The surface this binder covers, on a bacterial ABC transporter domain-containing protein, is a patchwork of helices and loops. Leucines and tyrosines offer nonpolar patches, one helix carries a row of acidic side chains, and the loops expose backbone that can take part in hydrogen bonds. All structures and outcomes here are computed predictions, and none comes from an experiment.

The target: MIAQVDNLGHRFDQGWLFRHVAFDLNSGDRLLIQGRNGSGKSTLLKCLVGLMIPREGTFVVPEAIGYAALDQNLYPALNAIEHLELSADLRNCDPKSEALLTQVGLADQANKPCRTFSTGMRSRLKIALALQQNPSLLILDEPTAALDQSGRDLINSIMEVFPGAVIYASNDEADARWATHALTL

The starting binder, a 68-residue minibinder: MNIDEVFEVFFPDLRDNLKDQIEEYLKEKGIKKNIDEFSLEELLELGKEIIKKKVKKKLKKRKKKKKQ

Predicted structure:
């Protein structure tokens, strides 16, 4: 059992965004979260990573979670190595900078400030940061939305070989190919 | 982009990974309040301040090294 979610719901002043979300995940599971923009996919993921408190329900997730989202921003003046070192310092773990940057295809740009990165390069660094702590759970918000084919191949490789569980939100119909389970909000 | 907007890259397990650093920060500030008495919003803001300080320190070190 990697994750367990029971009766999860979240509400804003104008009403419920989602309710009665429930699922269990084991190693190897790939849970696809579907729904229109504004249906609460990102909010659900933020609840699970601890950035928001849900209005109702309970969940159990691992201590270490890898989280990557398209709307995250990087520090523009820091380079990729500096991001990984800062993250490792905050998490008290091995930065693994060279191995992670090789894995995500950023080794040649490791010392360039992130202000010079393309959207695809930023997404690759976010994936490296998400993998750094060797998590048993990855939570990926629209992981393919801004990627070219080589970036989509990276996500495909992760979906094929990552030993833990993955929760991912996507509206791209092609991304359903990875799912072992799906949930529509 | 300001530092507050990039916080989420480093956050997902704040309570477990930053707890000691938040407690140290509170001690430095002379705040006697127990970490368990803080709301999630308050803990997120404390985490942002800690990260902001570390980013500034990295940038300051880089500038000193370049000038030598």
């Amino acid at each position: 059992m990697i994750a367990q979610v029971d009766n999860l719901g979240h509400r804003f002043d104008q009403g419920w965004l989602f309710r009665h979300v429930a699922f269990d995940l084991n190693s190897g599971d790939r849970l696809l979260i579907q729904g229109r923009n504004g249906s609460g996919k990102s909010t659900l993921l933020k609840c699970l990573v601890g950035l928001m408190i849900p209005r109702e329900g309970t969940f159990v997730v691992p201590e270490a979670i890898g989280y990557a989202a398209l709307d995250q921003n990087l520090y523009p003046a820091l380079n990729a190595i500096e991001h990984l070192e800062l993250s490792a310092d905050l998490r008290n773990c091995d930065p693994k900078s060279e191995a992670l940057l090789t894995q995500v295809g950023l080794a040649d740009q490791a010392n360039k400030p992130c202000r010079t990165f393309s959207t695809g390069m930023r997404s690759r660094l976010k994936i490296a940061l998400a993998l750094q702590q060797n998590p048993s759970l990855l939570i990926l918000d629209e992981p393919t939305a801004a990627l070219d084919q080589s970036g989509r191949d990276l996500i495909n490789s992760i979906m094929e070989v990552f030993p833990g569980a993955v929760i991912y939100a996507s509206n791209d119909e092609a991304d359903a190919r990875w799912a072992t389970h799906a949930l529509t909000l | 982009m300001n530092i507050d907007e990039v916080f989420e890259v480093f956050f997902p397990d704040l309570r477990d990974n930053l707890k000691d650093q938040i407690e140290e920060y509170l001690k430095e500030k002379g705040i006697k309040k127990n970490i368990d008495e803080f709301s999630l919003e308050e803990l997120l803001e404390l985490g942002k301040e800690i990260i902001k300080k570390k980013v500034k320190k990295k940038l300051k070190k880089r500038k000193k090294k370049k000038k030598q």

The binder's first helix sets Phe10 against target Tyr75, Leu86, Ser87 and Leu90, and Phe11 against target Gly50 and Leu51. Its third helix pairs Lys54, Lys58 and Arg62 with target Asp89, Glu85 and Glu82, respectively. Each mutant is made from the running best and compared with it.

Asn17Ile with Arg62Ile weakens predicted binding. The binder's Asn17 only grazes the target, but Arg62 forms a salt bridge with target Glu82 and a hydrogen bond to the backbone of target Ala77. Isoleucine can do neither, which may explain the decline, though the mutant cannot be placed reliably enough to read its contacts.

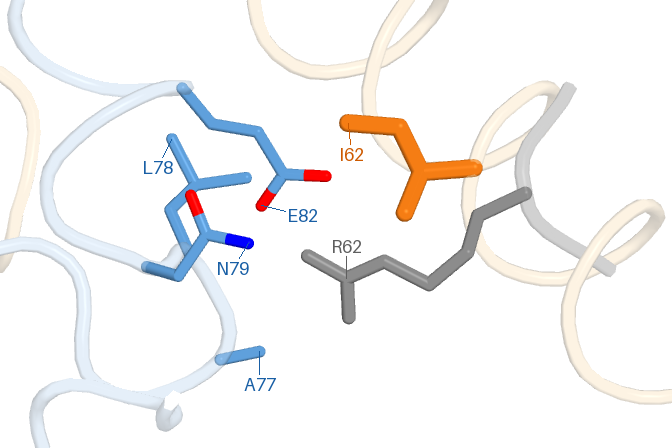
Arg62Ile, overlaid on the earlier design's pose, near target Ala77 and Glu82, with the old side chain gray, the new one orange and target residues blue. Only one of the repeated predictions is pictured each time, with dashes for its possible hydrogen bonds; a bond that most other predictions lack is treated as absent in the text.

Following Leu18Ile and Lys58Leu, the modelled complex is about equally stable. Ile18 just brushes target Leu90. Leu58 still leans on target Glu82 but gives up the salt bridge to Glu85, suggesting that this charge pair is dispensable here. The starting design remains the running best.

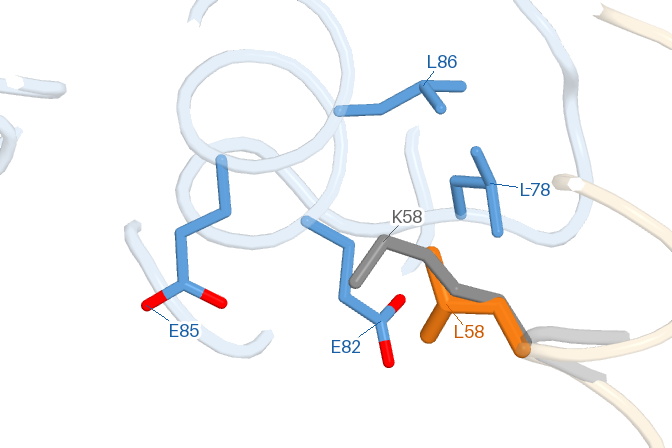
Lys58Leu beside target Glu82, Glu85 and Leu86.

The predicted effect of Pro12Ala with Asp16Asn is roughly neutral. Alanine rests on target Tyr67 as proline does. Asn16 removes a negative charge near target Glu63 and hydrogen-bonds to its backbone, but the binder's Glu8 loses its salt bridge to target Lys46. Gains and losses may cancel, and neither mutation is kept.

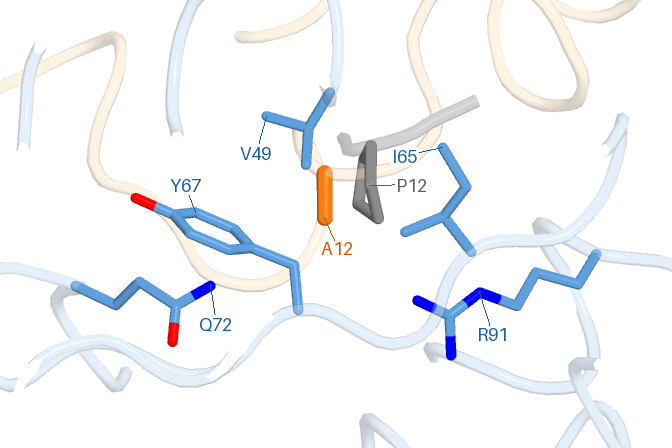
Pro12Ala with target Val49, Ile65 and Tyr67.

Phe11Tyr with Leu40Arg greatly strengthens predicted binding. Tyr11 keeps the ring against target Gly50 and Leu51, extends to Val49, and hydrogen-bonds to the Gly50 backbone. Arg40 gives up leucine's contact with target Met52, stays on Ile53, and also bonds to the Gly50 backbone. Both side chains combine a packing surface with a hydrogen-bond donor, which plausibly suits an exposed loop. Their contributions cannot be separated, and both enter the running best.

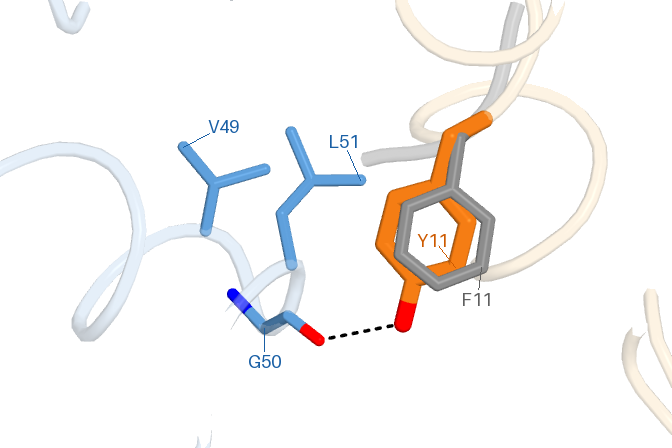
Phe11Tyr against target Val49, Gly50 and Leu51.

Following Arg40Ser and Lys58His, the modelled complex is far less stable. Ser40 still touches target Ile53, but the bonds from both Arg40 and Tyr11 to target Gly50 disappear. His58 lies against target Glu85 and Leu86 without a salt bridge. Since Leu58 loses that bridge with little apparent cost, position 40 is the likelier cause, though histidine may bring problems of its own.

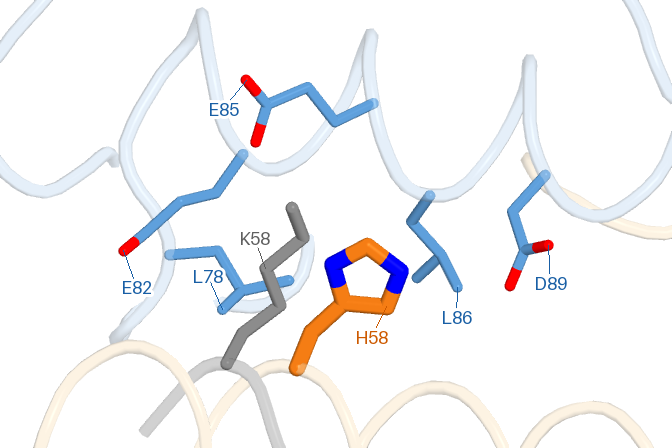
Lys58His near target Glu82, Glu85 and Leu86.

The effect of Tyr11Thr with Leu59Phe is a large reduction in predicted binding. Threonine hardly reaches target Leu51, abandoning the ring's packing and its hydrogen bond, while Phe59 trades target Leu78 for Ala77. Thr11 has a hydroxyl, but is probably too short to put it to use.

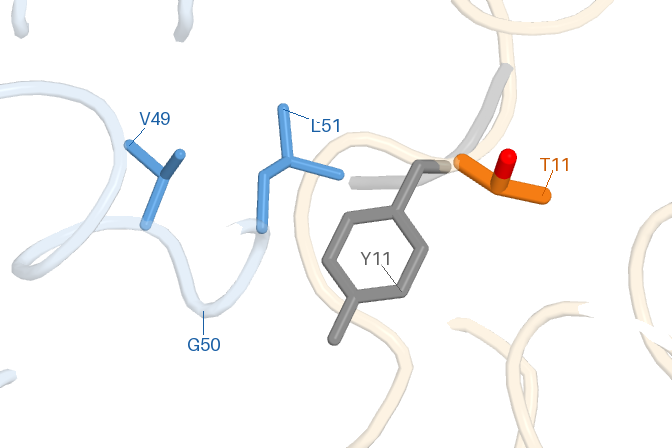
Tyr11Thr facing target Val49, Gly50 and Leu51.

Tyr11Met with Gln21Ala sharply weakens predicted binding. Methionine is longer than threonine, yet it too only skims target Leu51, hinting that this spot prefers a flat ring. In the second helix, Ala21 loses glutamine's packing on target Leu90 and its hydrogen bond to that residue's backbone. Either loss could matter.

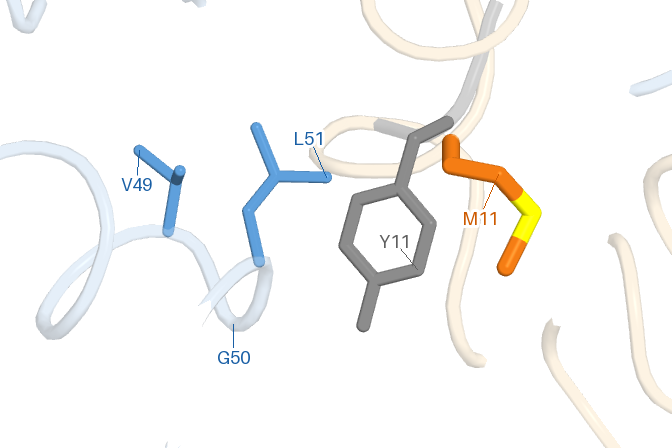
Tyr11Met alongside target Val49, Gly50 and Leu51.

Following Gln21Lys and Lys54Arg, the complex is predicted to be much less stable. Lys21 swaps the bond to target Leu90 for bonds to Asn92 and the Asp89 backbone, and Arg54 preserves the salt bridge with target Asp89. These reasonable-looking contacts do not explain the drop, although the binder's Glu8 and Asp13 lose contacts elsewhere.

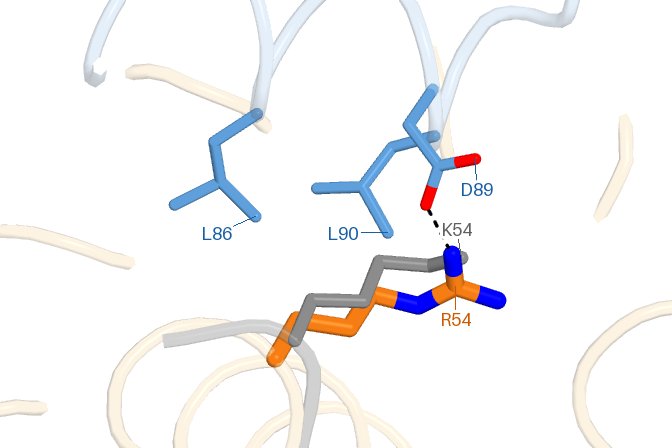
Lys54Arg next to target Leu86, Asp89 and Leu90.

The effect of Gln21Ile with Val55Phe on computed binding is a steep reduction. No trustworthy pose emerges, so any explanation is tentative. Isoleucine cannot make glutamine's side-chain hydrogen bond, and phenylalanine may be too bulky for the space Val55 fills among target Tyr75, Leu78 and Leu86.

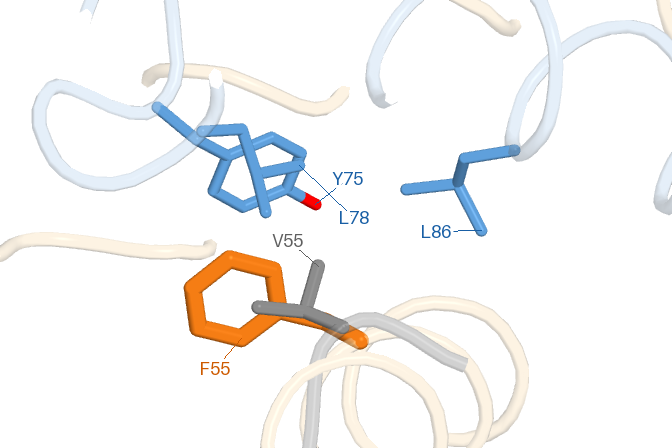
Val55Phe among target Tyr75, Leu78 and Leu86.

Asp16Asn with Gln21Met greatly weakens predicted binding. Met21 packs against target Leu90 without bonding to its backbone. Asn16 again bonds to the backbone of target Glu63, but now it costs a salt bridge to target Arg91, which Asp16 lacks in the starting design. The same mutation may therefore carry a different price as its surroundings change.

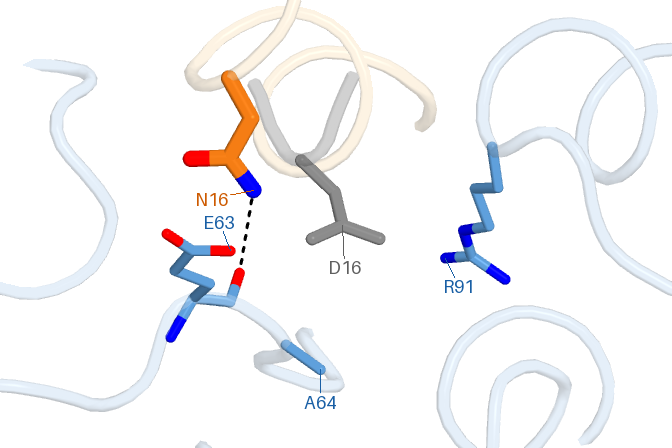
Asp16Asn near target Glu63, Ala64 and Arg91.

Following Asp13Ala, the modelled complex is more stable. The aspartate has a hydrogen bond to target Ser87 and a salt bridge to Arg91. Alanine forfeits both, yet still nestles against those residues and target Leu90. One reading is that stripping water from a carboxylate here costs more than its bonds repay, especially with the binder's Asp16 already serving Arg91. This mutation acts alone, so it earns the credit, and it joins the running best.

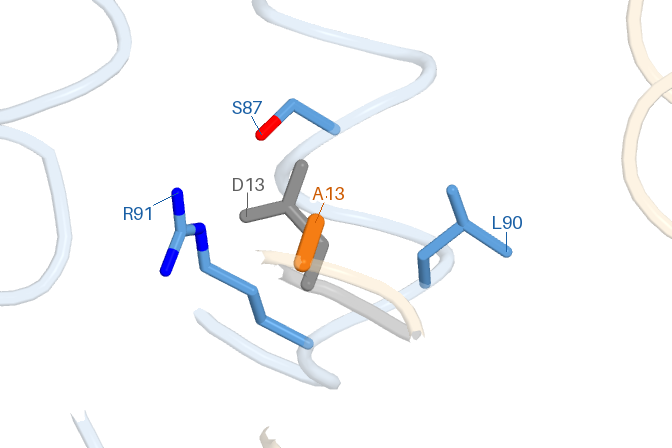
Asp13Ala against target Ser87, Leu90 and Arg91.

The effect of Gln21Asn with Arg62Lys is an improvement in predicted binding. Asn21 sheds some of glutamine's contacts but keeps the hydrogen bond to the backbone of target Leu90, which alanine, lysine and methionine all lack. Lys62 loses the bond to target Ala77 but packs on Glu82 and retains that salt bridge. Tyr11's bond to target Gly50 also drops out, so it appears not to be essential. The contacts do not show which mutation helps, and both carry forward.

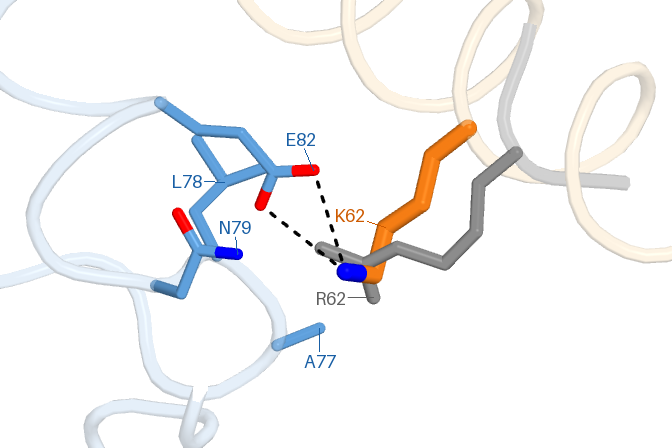
Arg62Lys beside target Ala77, Leu78 and Glu82.

Val6Leu with Ile51Val weakens predicted binding. Leu6 spreads from target Tyr75 onto Asn73 and Leu74, while binder position 51 only grazes target Leu90 either way. Contacts come and go elsewhere, including the loss of the binder's Glu5 backbone bond with target Asn73, but they give no clear cause.

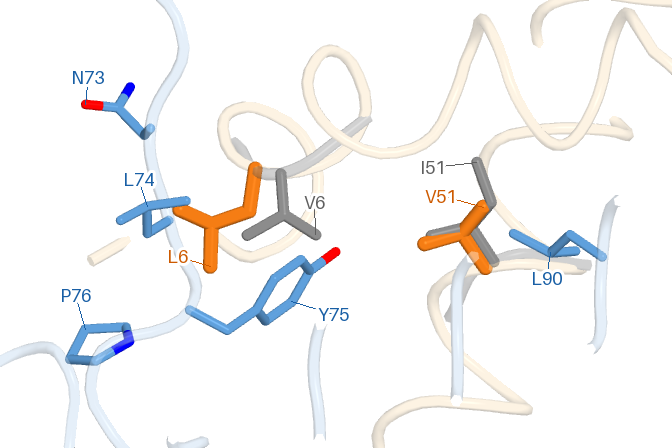
Val6Leu and Ile51Val with target Asn73, Leu74, Tyr75 and Leu90.

Following Val9Leu, the modelled complex is about as stable as before. Leucine keeps valine's contacts with target Gln72 and Asn73 and reaches Leu74 and Leu129. There seems to be room for the larger side chain but little reward, so valine stays.

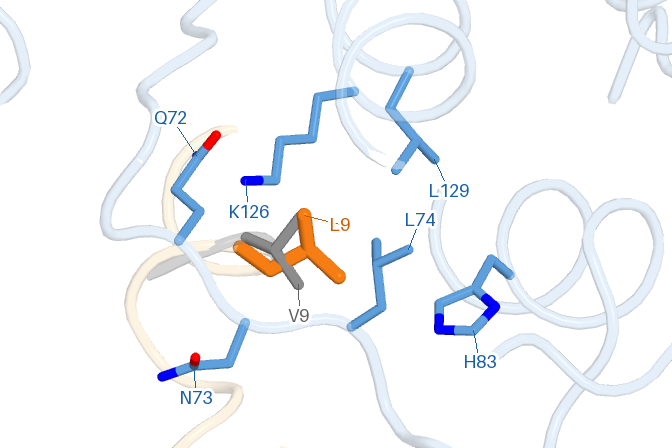
Val9Leu near target Gln72, Asn73, Leu74 and Leu129.

The predicted effect of Val9Leu with Lys66Phe is also about neutral. Leu9 again reaches target Leu74 and Leu129, this time without Asn73. Binder position 66 makes no lasting contact as either lysine or phenylalanine, so the ring presumably has nothing to offer the interface.

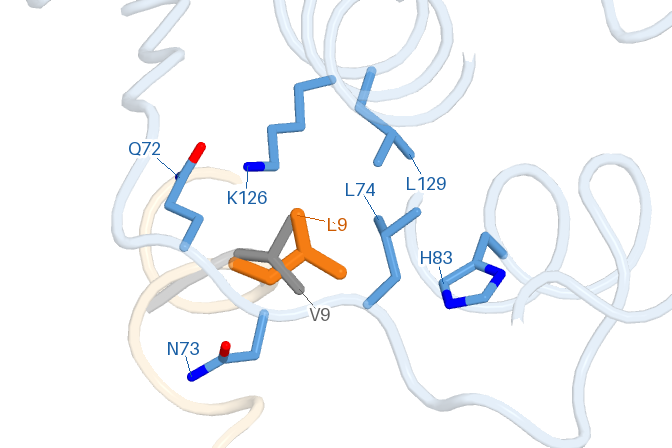
Val9Leu with target Gln72, Leu74 and Leu129.

The best design overall carries Phe11Tyr, Asp13Ala, Gln21Asn, Leu40Arg and Arg62Lys. It is predicted to bind far better than the start, with a confidently modelled interface.

Its sequence: MNIDEVFEVFYPALRDNLKDNIEEYLKEKGIKKNIDEFSREELLELGKEIIKKKVKKKLKKKKKKKKQ

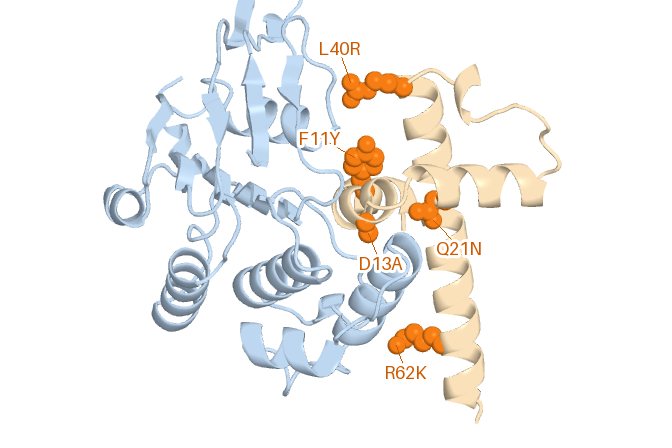
The whole final complex, with the target pale blue, the binder pale orange and side chains that differ from the start as orange spheres.

For this target, the predictions favor a first helix that presents an aromatic ring at binder position 11, against target Gly50 and Leu51, and a small uncharged side chain at 13, against target Ser87, Leu90 and Arg91. Phe10, never varied, packs on target Leu86 and Leu90, and Asp16 pairs with target Arg91.

Elsewhere on the binder, they favor an amide at 21 that bonds to the backbone of target Leu90, arginine at 40 beside target Ile53, a compact hydrophobe at 55, and a positive charge at 62 facing target Glu82. Most of these preferences come from paired mutations, so they are less certain than the one at 13.

The predictions argue against removing the ring at 11, shrinking 40 to serine, putting a nonpolar residue at 21 or 62, and crowding 55. They also give no reason to add bulk at 6 or 9 merely to touch more of the target.